# Side-chain swaps in an antibody Fv against phosphoribosylglycinamide formyltransferase

The target sequence came from a bacterial phosphoribosylglycinamide formyltransferase: MILSMRIITELKEILYAKGLTLKFVAQELEKRLNKPYTLANLSNKLRNETITYREMKLIAEIIGSNLELK

The starting Fv, numbered sequentially along each chain, was: VH: EVQLVESGGGLVKPGGSLRLSCAASGFTDDYYIDHWVRQTPEKRLEWVATIFSDDNPTYFPDSVKGRFTISRDNAKNSLYLQMNSLRAEDTAVYYCARQQLSPDMGVGFIMDVWGQGTTVTVSS VL: DIVMTQTPLSLSVTPGQPASISCKSSQRILNVLGKDSLNWYLQKPGQSPQLLIYYASNRASGVPDRFSGSGSGTDFTLKISRVEAEDVGVYYCMQGVEVPLTFGGGTKVEIK

Here is the predicted structure of the unmutated complex.
């Protein structure tokens, strides 16, 4: 729980400080996964901690960042 | 036709407070980023505040952090800047600006629509 | 903070002649999509700023093609191929790569 909250917090900080939104990330995920992926899907997965390692890896590629589990 | 209109400027003594308003009209996008930018008497532009429409995170430069707050009222389609503990160096024309999150402007900060400005003077 | 330095501070241009404005950033302003997050704004006399150029070289809607932006990394240029009377005003660059957002000091363009 604490580790997952830290990853989500770190992701949001990277996104918003650089002018990226969850909507943009959801749109990029939809393209890369070749299936529907809404802002609501992404937001819910982050809030409920159901986002997968594959999804987080794709997000890291989208934003050009290394996400570290600490 | 998209439009932003500021109001609430005026003369205030140091240590005082003002609340600026920005009324938005004609916009169709649900996802955008709103900013306040001020222009000093020396004509420098200084970024003052940002609020995102999704999840409402806010950002401020160190010069106003802790003194200013930004908020939005979606029902009134209005943006607000609450300015507290005002100082002489806060004297400026305050503009609201909006960034719409279109596919070609979706990364970084781009202020594509500006209001007309409202003047704040902080003087003894 | 990313410091944006504009030169010159002012230009006096004969109508129909070209103008060039430089903007230098204290560090690279490349965003996560590999685009330089450099915006140019024009503030005409008595008006609010208006967007001219985004991502260093993209003209905003309605901006005439005599305006062009170029550059990469830390060095950026706004050019006006033939200055017209309506181009008078103060030009500002801004980095939009990250908060705190920072503007250049401005370049005043006048007709002589």
């Amino acid at each position: 729980m604490i580790l997952s909250m830290r990853i989500i917090t770190e992701l949001k900080e990277i996104l918003y400080a650089k002018g990226l939104t969850l909507k943009f990330v959801a749109q990029e995920l939809e393209k890369r996964l070749n299936k529907p992926y809404t802002l609501a899907n992404l937001s819910n997965k982050l809030r409920n901690e159901t986002i997968t390692y594959r999804e987080m890896k794709l997000i890291a590629e989208i934003i050009g960042s290394n996400l570290e589990l600490k | 036709e998209v439009q932003l209109v500021e109001s609430g400027g005026g003369l205030v003594k140091p240590g005082g407070s003002l609340r600026l308003s920005c009324a938005a009209s004609g916009f169709t996008d649900d996802y955008y980023i709103d900013h306040w930018v001020r222009q000093t008497p020396e004509k420098r532009l200084e970024w003052v505040a940002t609020i995102f429409s999704d999840d409402n995170p806010t950002y401020f430069p160190d010069s106003v952090k802790g003194r200013f707050t930004i908020s939005r009222d979606n029902a009134k389609n209005s943006l607000y800047l609450q300015m507290n503990s005002l100082r002489a160096e806060d004297t400026a024309v305050y503009y609201c600006a909006r960034q719409q999150l279109s596919p070609d402007m979706g990364v970084g900060f781009i202020m594509d629509v500006w209001g007309q400005g409202t003047t704040v003077t902080v003087s003894s | 903070d990313i410091v944006m330095t504009q030169t010159p501070l002012s230009l006096s241009v004969t109508p129909g002649q070209p103008a060039s404005i430089s903007c230098k950033s204290s560090q690279r302003i490349l965003n996560v999509l590999g685009k330089d997050s450099l915006n140019w704004y024009l503030q005409k006399p008595g008006q609010s700023p208006q967007l001219l150029i985004y991502y260093a070289s993209n003209r905003a809607s309605g901006v005439p093609d005599r305006f062009s932006g170029s550059g990469s990394g830390t060095d950026f240029t706004l050019k006006i191929s033939r200055v017209e009377a309506e181009d008078v005003g103060v030009y500002y660059c801004m980095q939009g790569v990250e908060v705190p957002l920072t503007f250049g000091g401005g370049t005043k363009v006048e007709i002589k």

All structures, and all judgements of whether a swap strengthened, weakened or preserved binding, were computed rather than measured.

## Trial 1: VH G106E

With VH G106E, the design was expected to be a far stronger binder, and it became the running best. VH Gly106, in CDR-H3, had only grazed target Gly19 and Phe24. Glutamate packed against target Phe24 and hydrogen-bonded to target Gln27, probably suiting the site because its methylene groups can lie on a ring while its tip reaches a polar partner.

Elsewhere, VH Asp54 gained a hydrogen bond to target Tyr16, and VH Tyr59 gained bonds to the backbone of target Glu13 and Ala17. VH Gly108 lost its backbone bond to target Lys18.

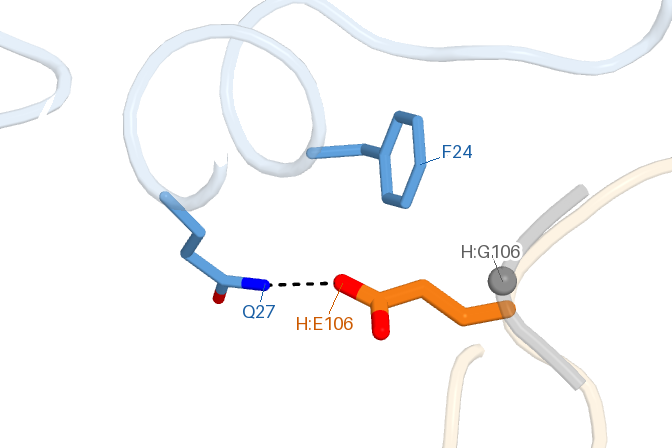
VH G106E with target Phe24 and Gln27, showing the old residue in gray, the new side chain in orange and target residues in blue. Each close-up shows one of several predicted models, with close polar atoms joined by dashes; the text counts only contacts that most of the models share.

## Trial 2: VH V107L

VH V107L scored far below the running best. In CDR-H3, VH Val107 had rested against target Leu20 and Phe24, but the leucine variant could not be placed on the target reliably. Leucine is also hydrophobic, yet it is longer and branches farther from the backbone, so this patch may have required valine's compact shape.

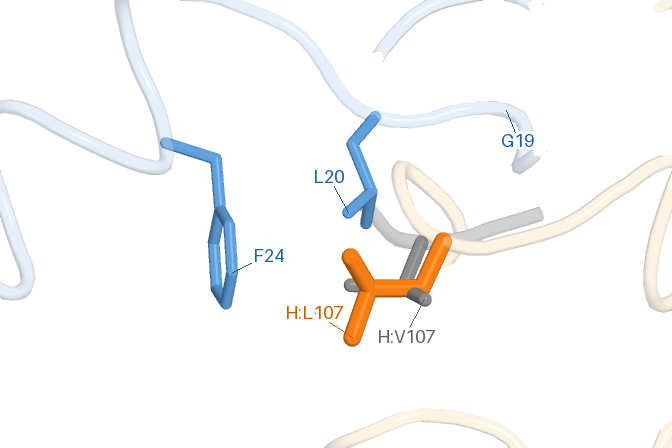
VH V107L with target Gly19, Leu20 and Phe24.

## Trial 3: VH Y31G

VH Y31G was superior by the score and joined VH G106E in the running best. VH Tyr31, in CDR-H1, had packed against target Lys23 and Leu39, whereas glycine made no lasting contact with the target. The contacts did not explain the gain, although removing the ring might have let the loop settle more comfortably.

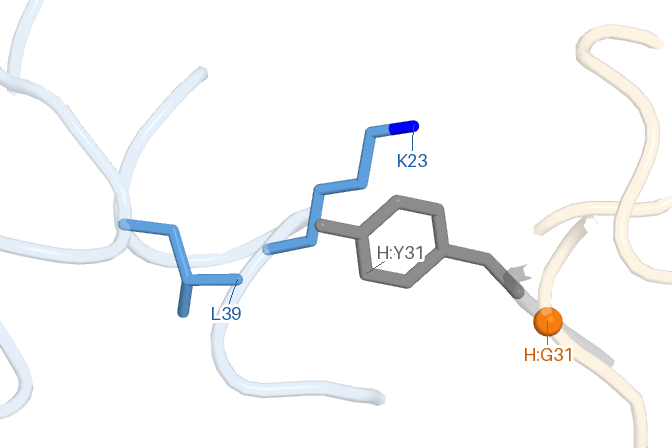
VH Y31G with target Lys23 and Leu39.

## Trial 4: VL V99N

A weaker binder was expected from VL V99N, which was set aside. VL Val99, in CDR-L3, had held target Ala17 through both packing and a hydrogen bond between backbones. Asparagine kept only the bond, suggesting that a polar amide was a poor partner for alanine's methyl group. VH Tyr59 also lost its packing against target Glu13 and Ala17 and its bond to the Glu13 backbone.

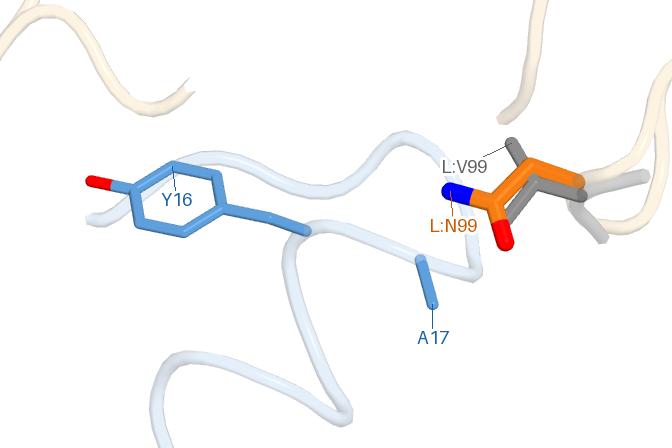
VL V99N with target Tyr16 and Ala17.

## Trial 5: VH F109Y

By the score, VH F109Y was far inferior to the running best. VH Phe109, in CDR-H3, had lain across target Ala17, Lys18 and Gly19. Tyrosine hydrogen-bonded to the backbone of target Tyr16 but packed only against Gly19, while VH Phe52, Asp54 and Tyr59 each lost a contact. Accommodating the hydroxyl probably moved the ring off the surface it had covered.

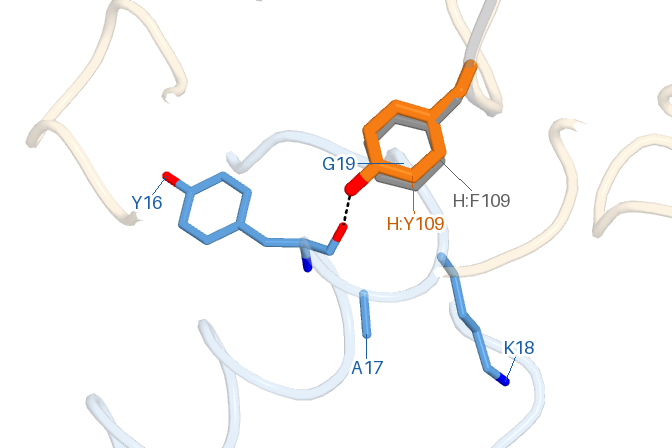
VH F109Y with target Tyr16, Ala17, Lys18 and Gly19.

## Trial 6: VH D54W

The CDR-H2 swap VH D54W scored below the running best. VH Asp54 had both packed against and hydrogen-bonded to target Tyr16. Tryptophan preserved these contacts and reached target Thr21, and VH Asp55 gained a bond to target Tyr16. However, VH Phe52 lost its packing against target Gly19, as did VH Tyr59 against target Glu13. The bulky indole may have cost its neighbours more than it contributed.

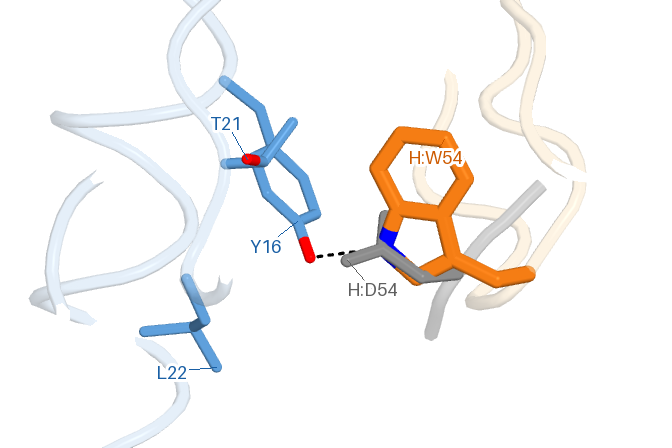
VH D54W with target Tyr16, Thr21 and Leu22.

## Trial 7: VL V32I

VL V32I scored about level with the running best and was not carried forward. At this CDR-L1 position, valine and isoleucine both packed against target Leu20, Phe24 and Ile63. The hydrophobic patch apparently had room for one more carbon but offered it nothing new.

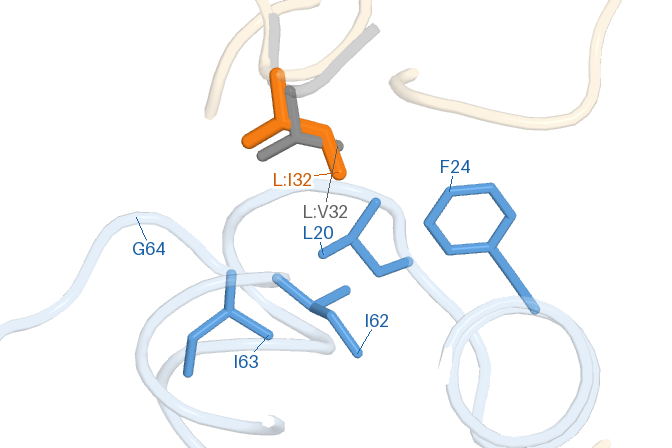
VL V32I with target Leu20, Phe24, Ile62, Ile63 and Gly64.

## Trial 8: VH F52W

The VH F52W variant was expected to be a weaker binder than the running best. VH Phe52, in CDR-H2, had packed against target Tyr16 and Gly19. Tryptophan kept both, added target Leu20 and Thr21, and hydrogen-bonded to the Tyr16 backbone. Meanwhile, packing was lost between VH Asp54 and target Tyr16 and between VH Tyr59 and target Glu13. The larger ring seemed to make its contacts at the expense of the surrounding loop.

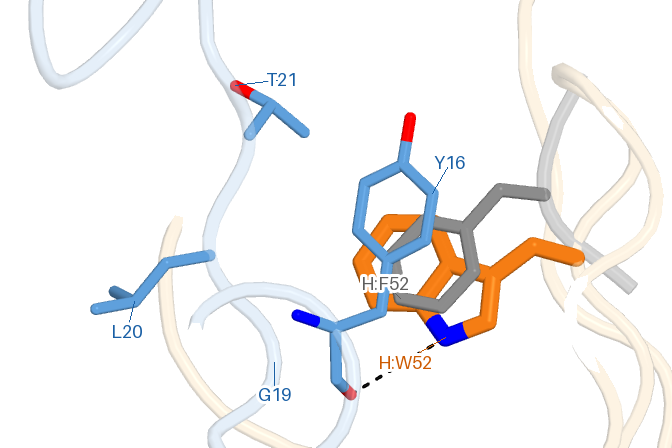
VH F52W with target Tyr16, Gly19, Leu20 and Thr21.

## Trial 9: VH D54N

VH D54N left predicted binding essentially unchanged, so the running best kept aspartate. Asparagine only brushed target Tyr16, giving up aspartate's packing and hydrogen bond, and VH Tyr59 no longer packed against target Glu13. VH Asp55 gained a bond to target Tyr16, which may have compensated. A short side chain here did not appear to need a charge.

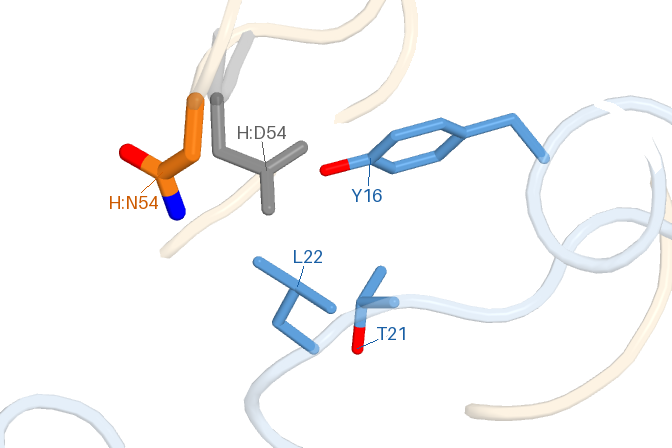
VH D54N with target Tyr16, Thr21 and Leu22.

## Trial 10: VH F109R

With VH F109R, the design scored far below the running best. Arginine hydrogen-bonded to the backbone of target Tyr16 and Ala17, but of phenylalanine's packing partners it retained only target Gly19. VH Tyr59 lost its hold on target Glu13 and its packing against Ala17. New contacts from VH Ile33 and Asp54 did not offset the losses, suggesting that polar bonds were no substitute for a flat, nonpolar ring at VH 109.

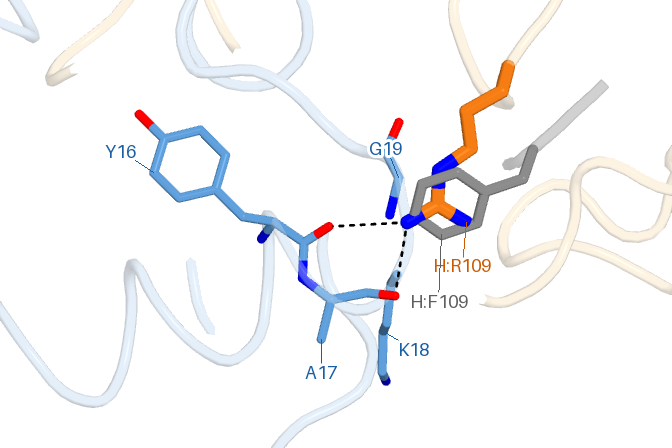
VH F109R with target Tyr16, Ala17, Lys18 and Gly19.

## Trial 11: VH F109W

A far weaker binder was expected from VH F109W, and phenylalanine stayed. Where the phenyl ring had covered target Ala17 through Gly19, tryptophan yielded no dependable model of the complex. The indole was plausibly too large. Together with the tyrosine result, this implied that being aromatic was not enough.

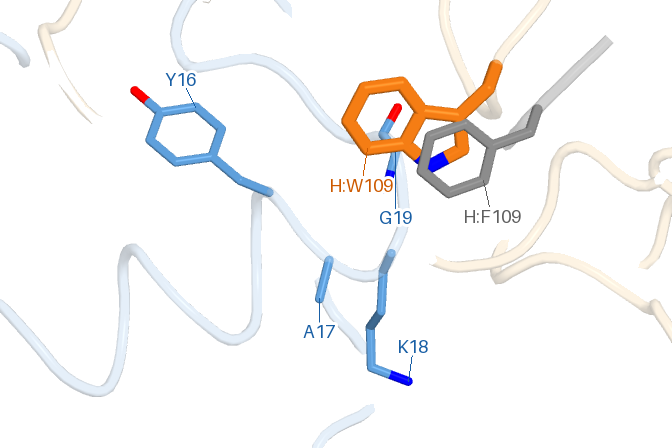
VH F109W with target Tyr16, Ala17, Lys18 and Gly19.

## Trial 12: VL V32W

VL V32W was inferior to the running best by the score. Tryptophan kept valine's contact with target Phe24 but exchanged target Leu20 and Ile63 for Glu28 and Ile62, also hydrogen-bonding to the Ile62 backbone. Next door, VL Leu33 lost its packing against target Phe24. The ring probably could not sit in the hydrophobic patch that had accepted valine and isoleucine.

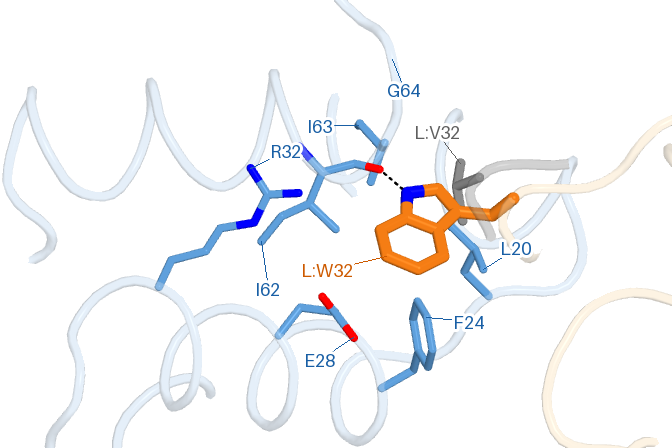
VL V32W with target Leu20, Phe24, Glu28, Ile62 and Ile63.

## Trial 13: VH D54F

VH D54F scored far below the running best. The Fv shifted on the target, and phenylalanine, lacking aspartate's contacts with target Tyr16, merely skimmed target Gln27. VH Phe52 and Tyr59 lost packing against target Gly19 and Glu13, respectively. A phenyl ring adds bulk but, unlike tryptophan, offers no polar group for hydrogen bonding, which might explain the heavier penalty.

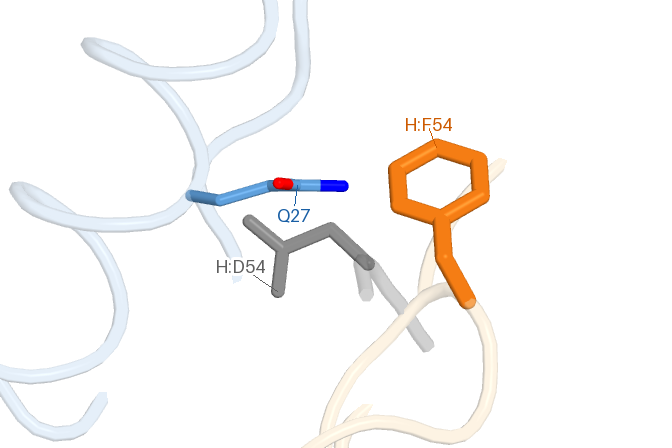
VH D54F with target Gln27, the old binder overlaid on the new pose.

## Trial 14: VH G108P

The design carrying VH G108P was expected to be a far weaker binder and was dropped. VH Gly108, in CDR-H3, had formed a backbone-to-backbone hydrogen bond with target Gly19. With proline, no trustworthy binding arrangement emerged. Proline lacks an amide hydrogen and restricts the backbone, and either property could have prevented this close approach.

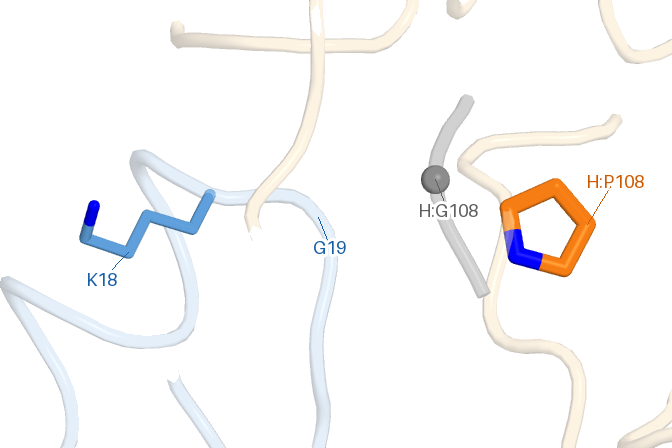
VH G108P with target Lys18 and Gly19.

## Trial 15: VL V99W

By the score, VL V99W was far inferior to the running best. Tryptophan still packed against target Ala17 but lost valine's backbone hydrogen bond to it. VH Asp54 and Leu101 gained packing against target Leu22 and Thr21, respectively, while VH Phe52 lost target Gly19 and VH Tyr59 lost target Glu13. The large side chain may have wedged the two backbones apart.

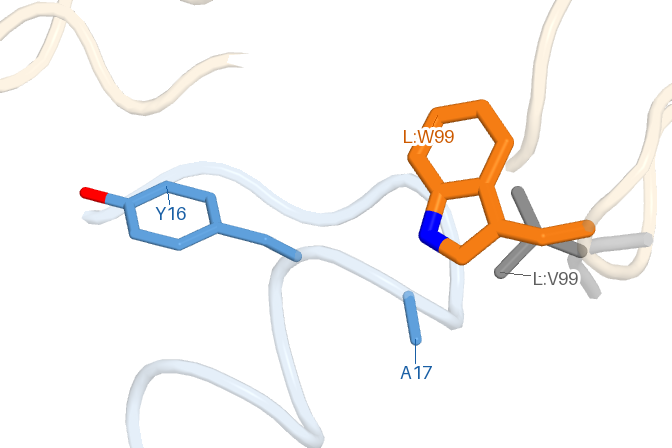
VL V99W with target Tyr16 and Ala17.

## Trial 16: VH G108Y

VH G108Y scored far below the running best. Glycine had bonded to the backbone of target Gly19, but the tyrosine complex was too uncertain for contacts to be assigned. Since tyrosine retains an amide hydrogen, the problem it shared with proline was more likely a lack of room or a backbone shape that only glycine adopts easily.

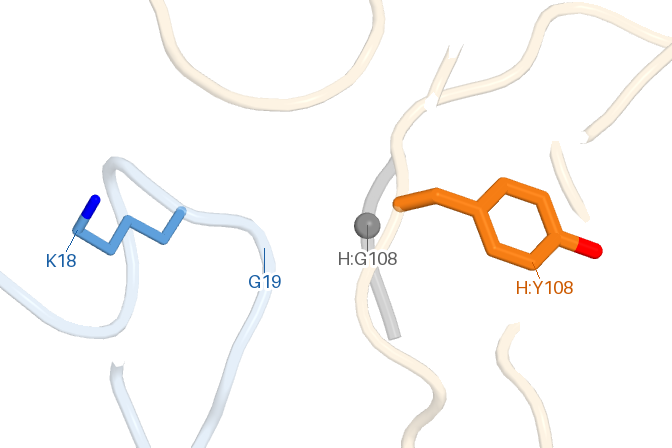
VH G108Y with target Lys18 and Gly19.

## Trial 17: VL V97T

VL V97T was comparable to the running best by the score and was not retained. At this CDR-L3 position, valine and the similarly shaped threonine made only glancing contact with target Ala17 and Lys18. The site was presumably too peripheral for a hydroxyl to matter.

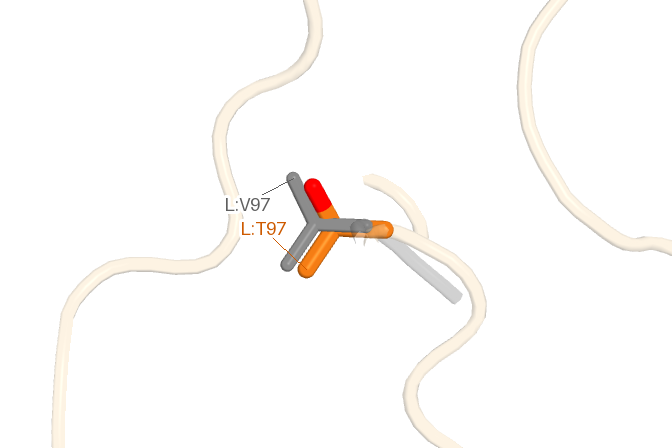
VL V97T, with no target residue near enough to be drawn.

## Trial 18: VH D54E

With VH D54E, the design was expected to be a stronger binder and became the running best. Glutamate preserved aspartate's packing and hydrogen bond with target Tyr16. It also packed against target Thr21 and Leu22 and hydrogen-bonded to the backbone of target Leu22 and Lys23. The extra methylene probably brought the carboxylate within reach of backbone amides at the start of a helix, without the bulk of a ring.

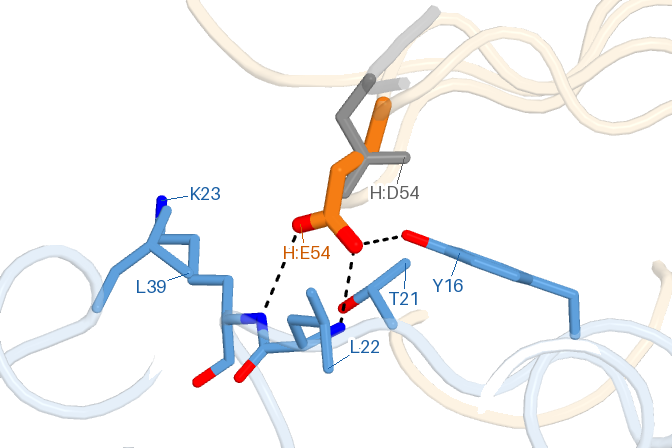
VH D54E with target Tyr16, Thr21, Leu22, Lys23 and Leu39.

## VH Y31G+D54E+G106E

The best design overall carried VH Y31G+D54E+G106E with VL unchanged. It scored far above the starting Fv, and its interface was modelled with confidence.

Its sequence was: VH: EVQLVESGGGLVKPGGSLRLSCAASGFTDDGYIDHWVRQTPEKRLEWVATIFSEDNPTYFPDSVKGRFTISRDNAKNSLYLQMNSLRAEDTAVYYCARQQLSPDMEVGFIMDVWGQGTTVTVSS VL: DIVMTQTPLSLSVTPGQPASISCKSSQRILNVLGKDSLNWYLQKPGQSPQLLIYYASNRASGVPDRFSGSGSGTDFTLKISRVEAEDVGVYYCMQGVEVPLTFGGGTKVEIK

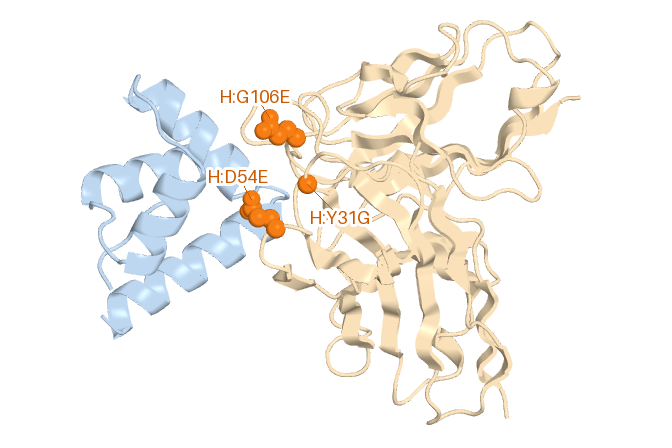
The whole final complex, with the target in pale blue, the Fv in pale orange and VH Y31G+D54E+G106E as orange spheres.

## What the predictions favored

The predictions favored a binder that closely followed the target from Tyr16 to Phe24, with glutamate at two positions. VH Glu54 linked target Tyr16 to the backbone of Leu22 and Lys23. VH Glu106 packed against target Phe24, although its earlier bond to target Gln27 was absent from the final model. At VH 31, glycine was preferred to tyrosine despite making no lasting contact.

At the centre, the preferred residues were VH Gly108 and VL Val99 for backbone bonds to target Gly19 and Ala17, respectively, and VH Phe109 to cover that stretch. VH Phe52, Pro57 and Tyr59 packed around target Tyr16, while VH Asp55 formed a salt bridge with target Lys12. The hydrophobic patch around target Leu20 and Phe24 suited compact, beta-branched side chains, namely valine at VH 107 and valine or isoleucine at VL 32, with VL Leu33 alongside.

The predictions disfavored replacing VH Gly108 or Phe109, lengthening VH Val107 to leucine, and placing asparagine at VL 99 or an aromatic ring at VH 54. Tryptophan scored below the running best wherever it was tried, even when it added contacts of its own.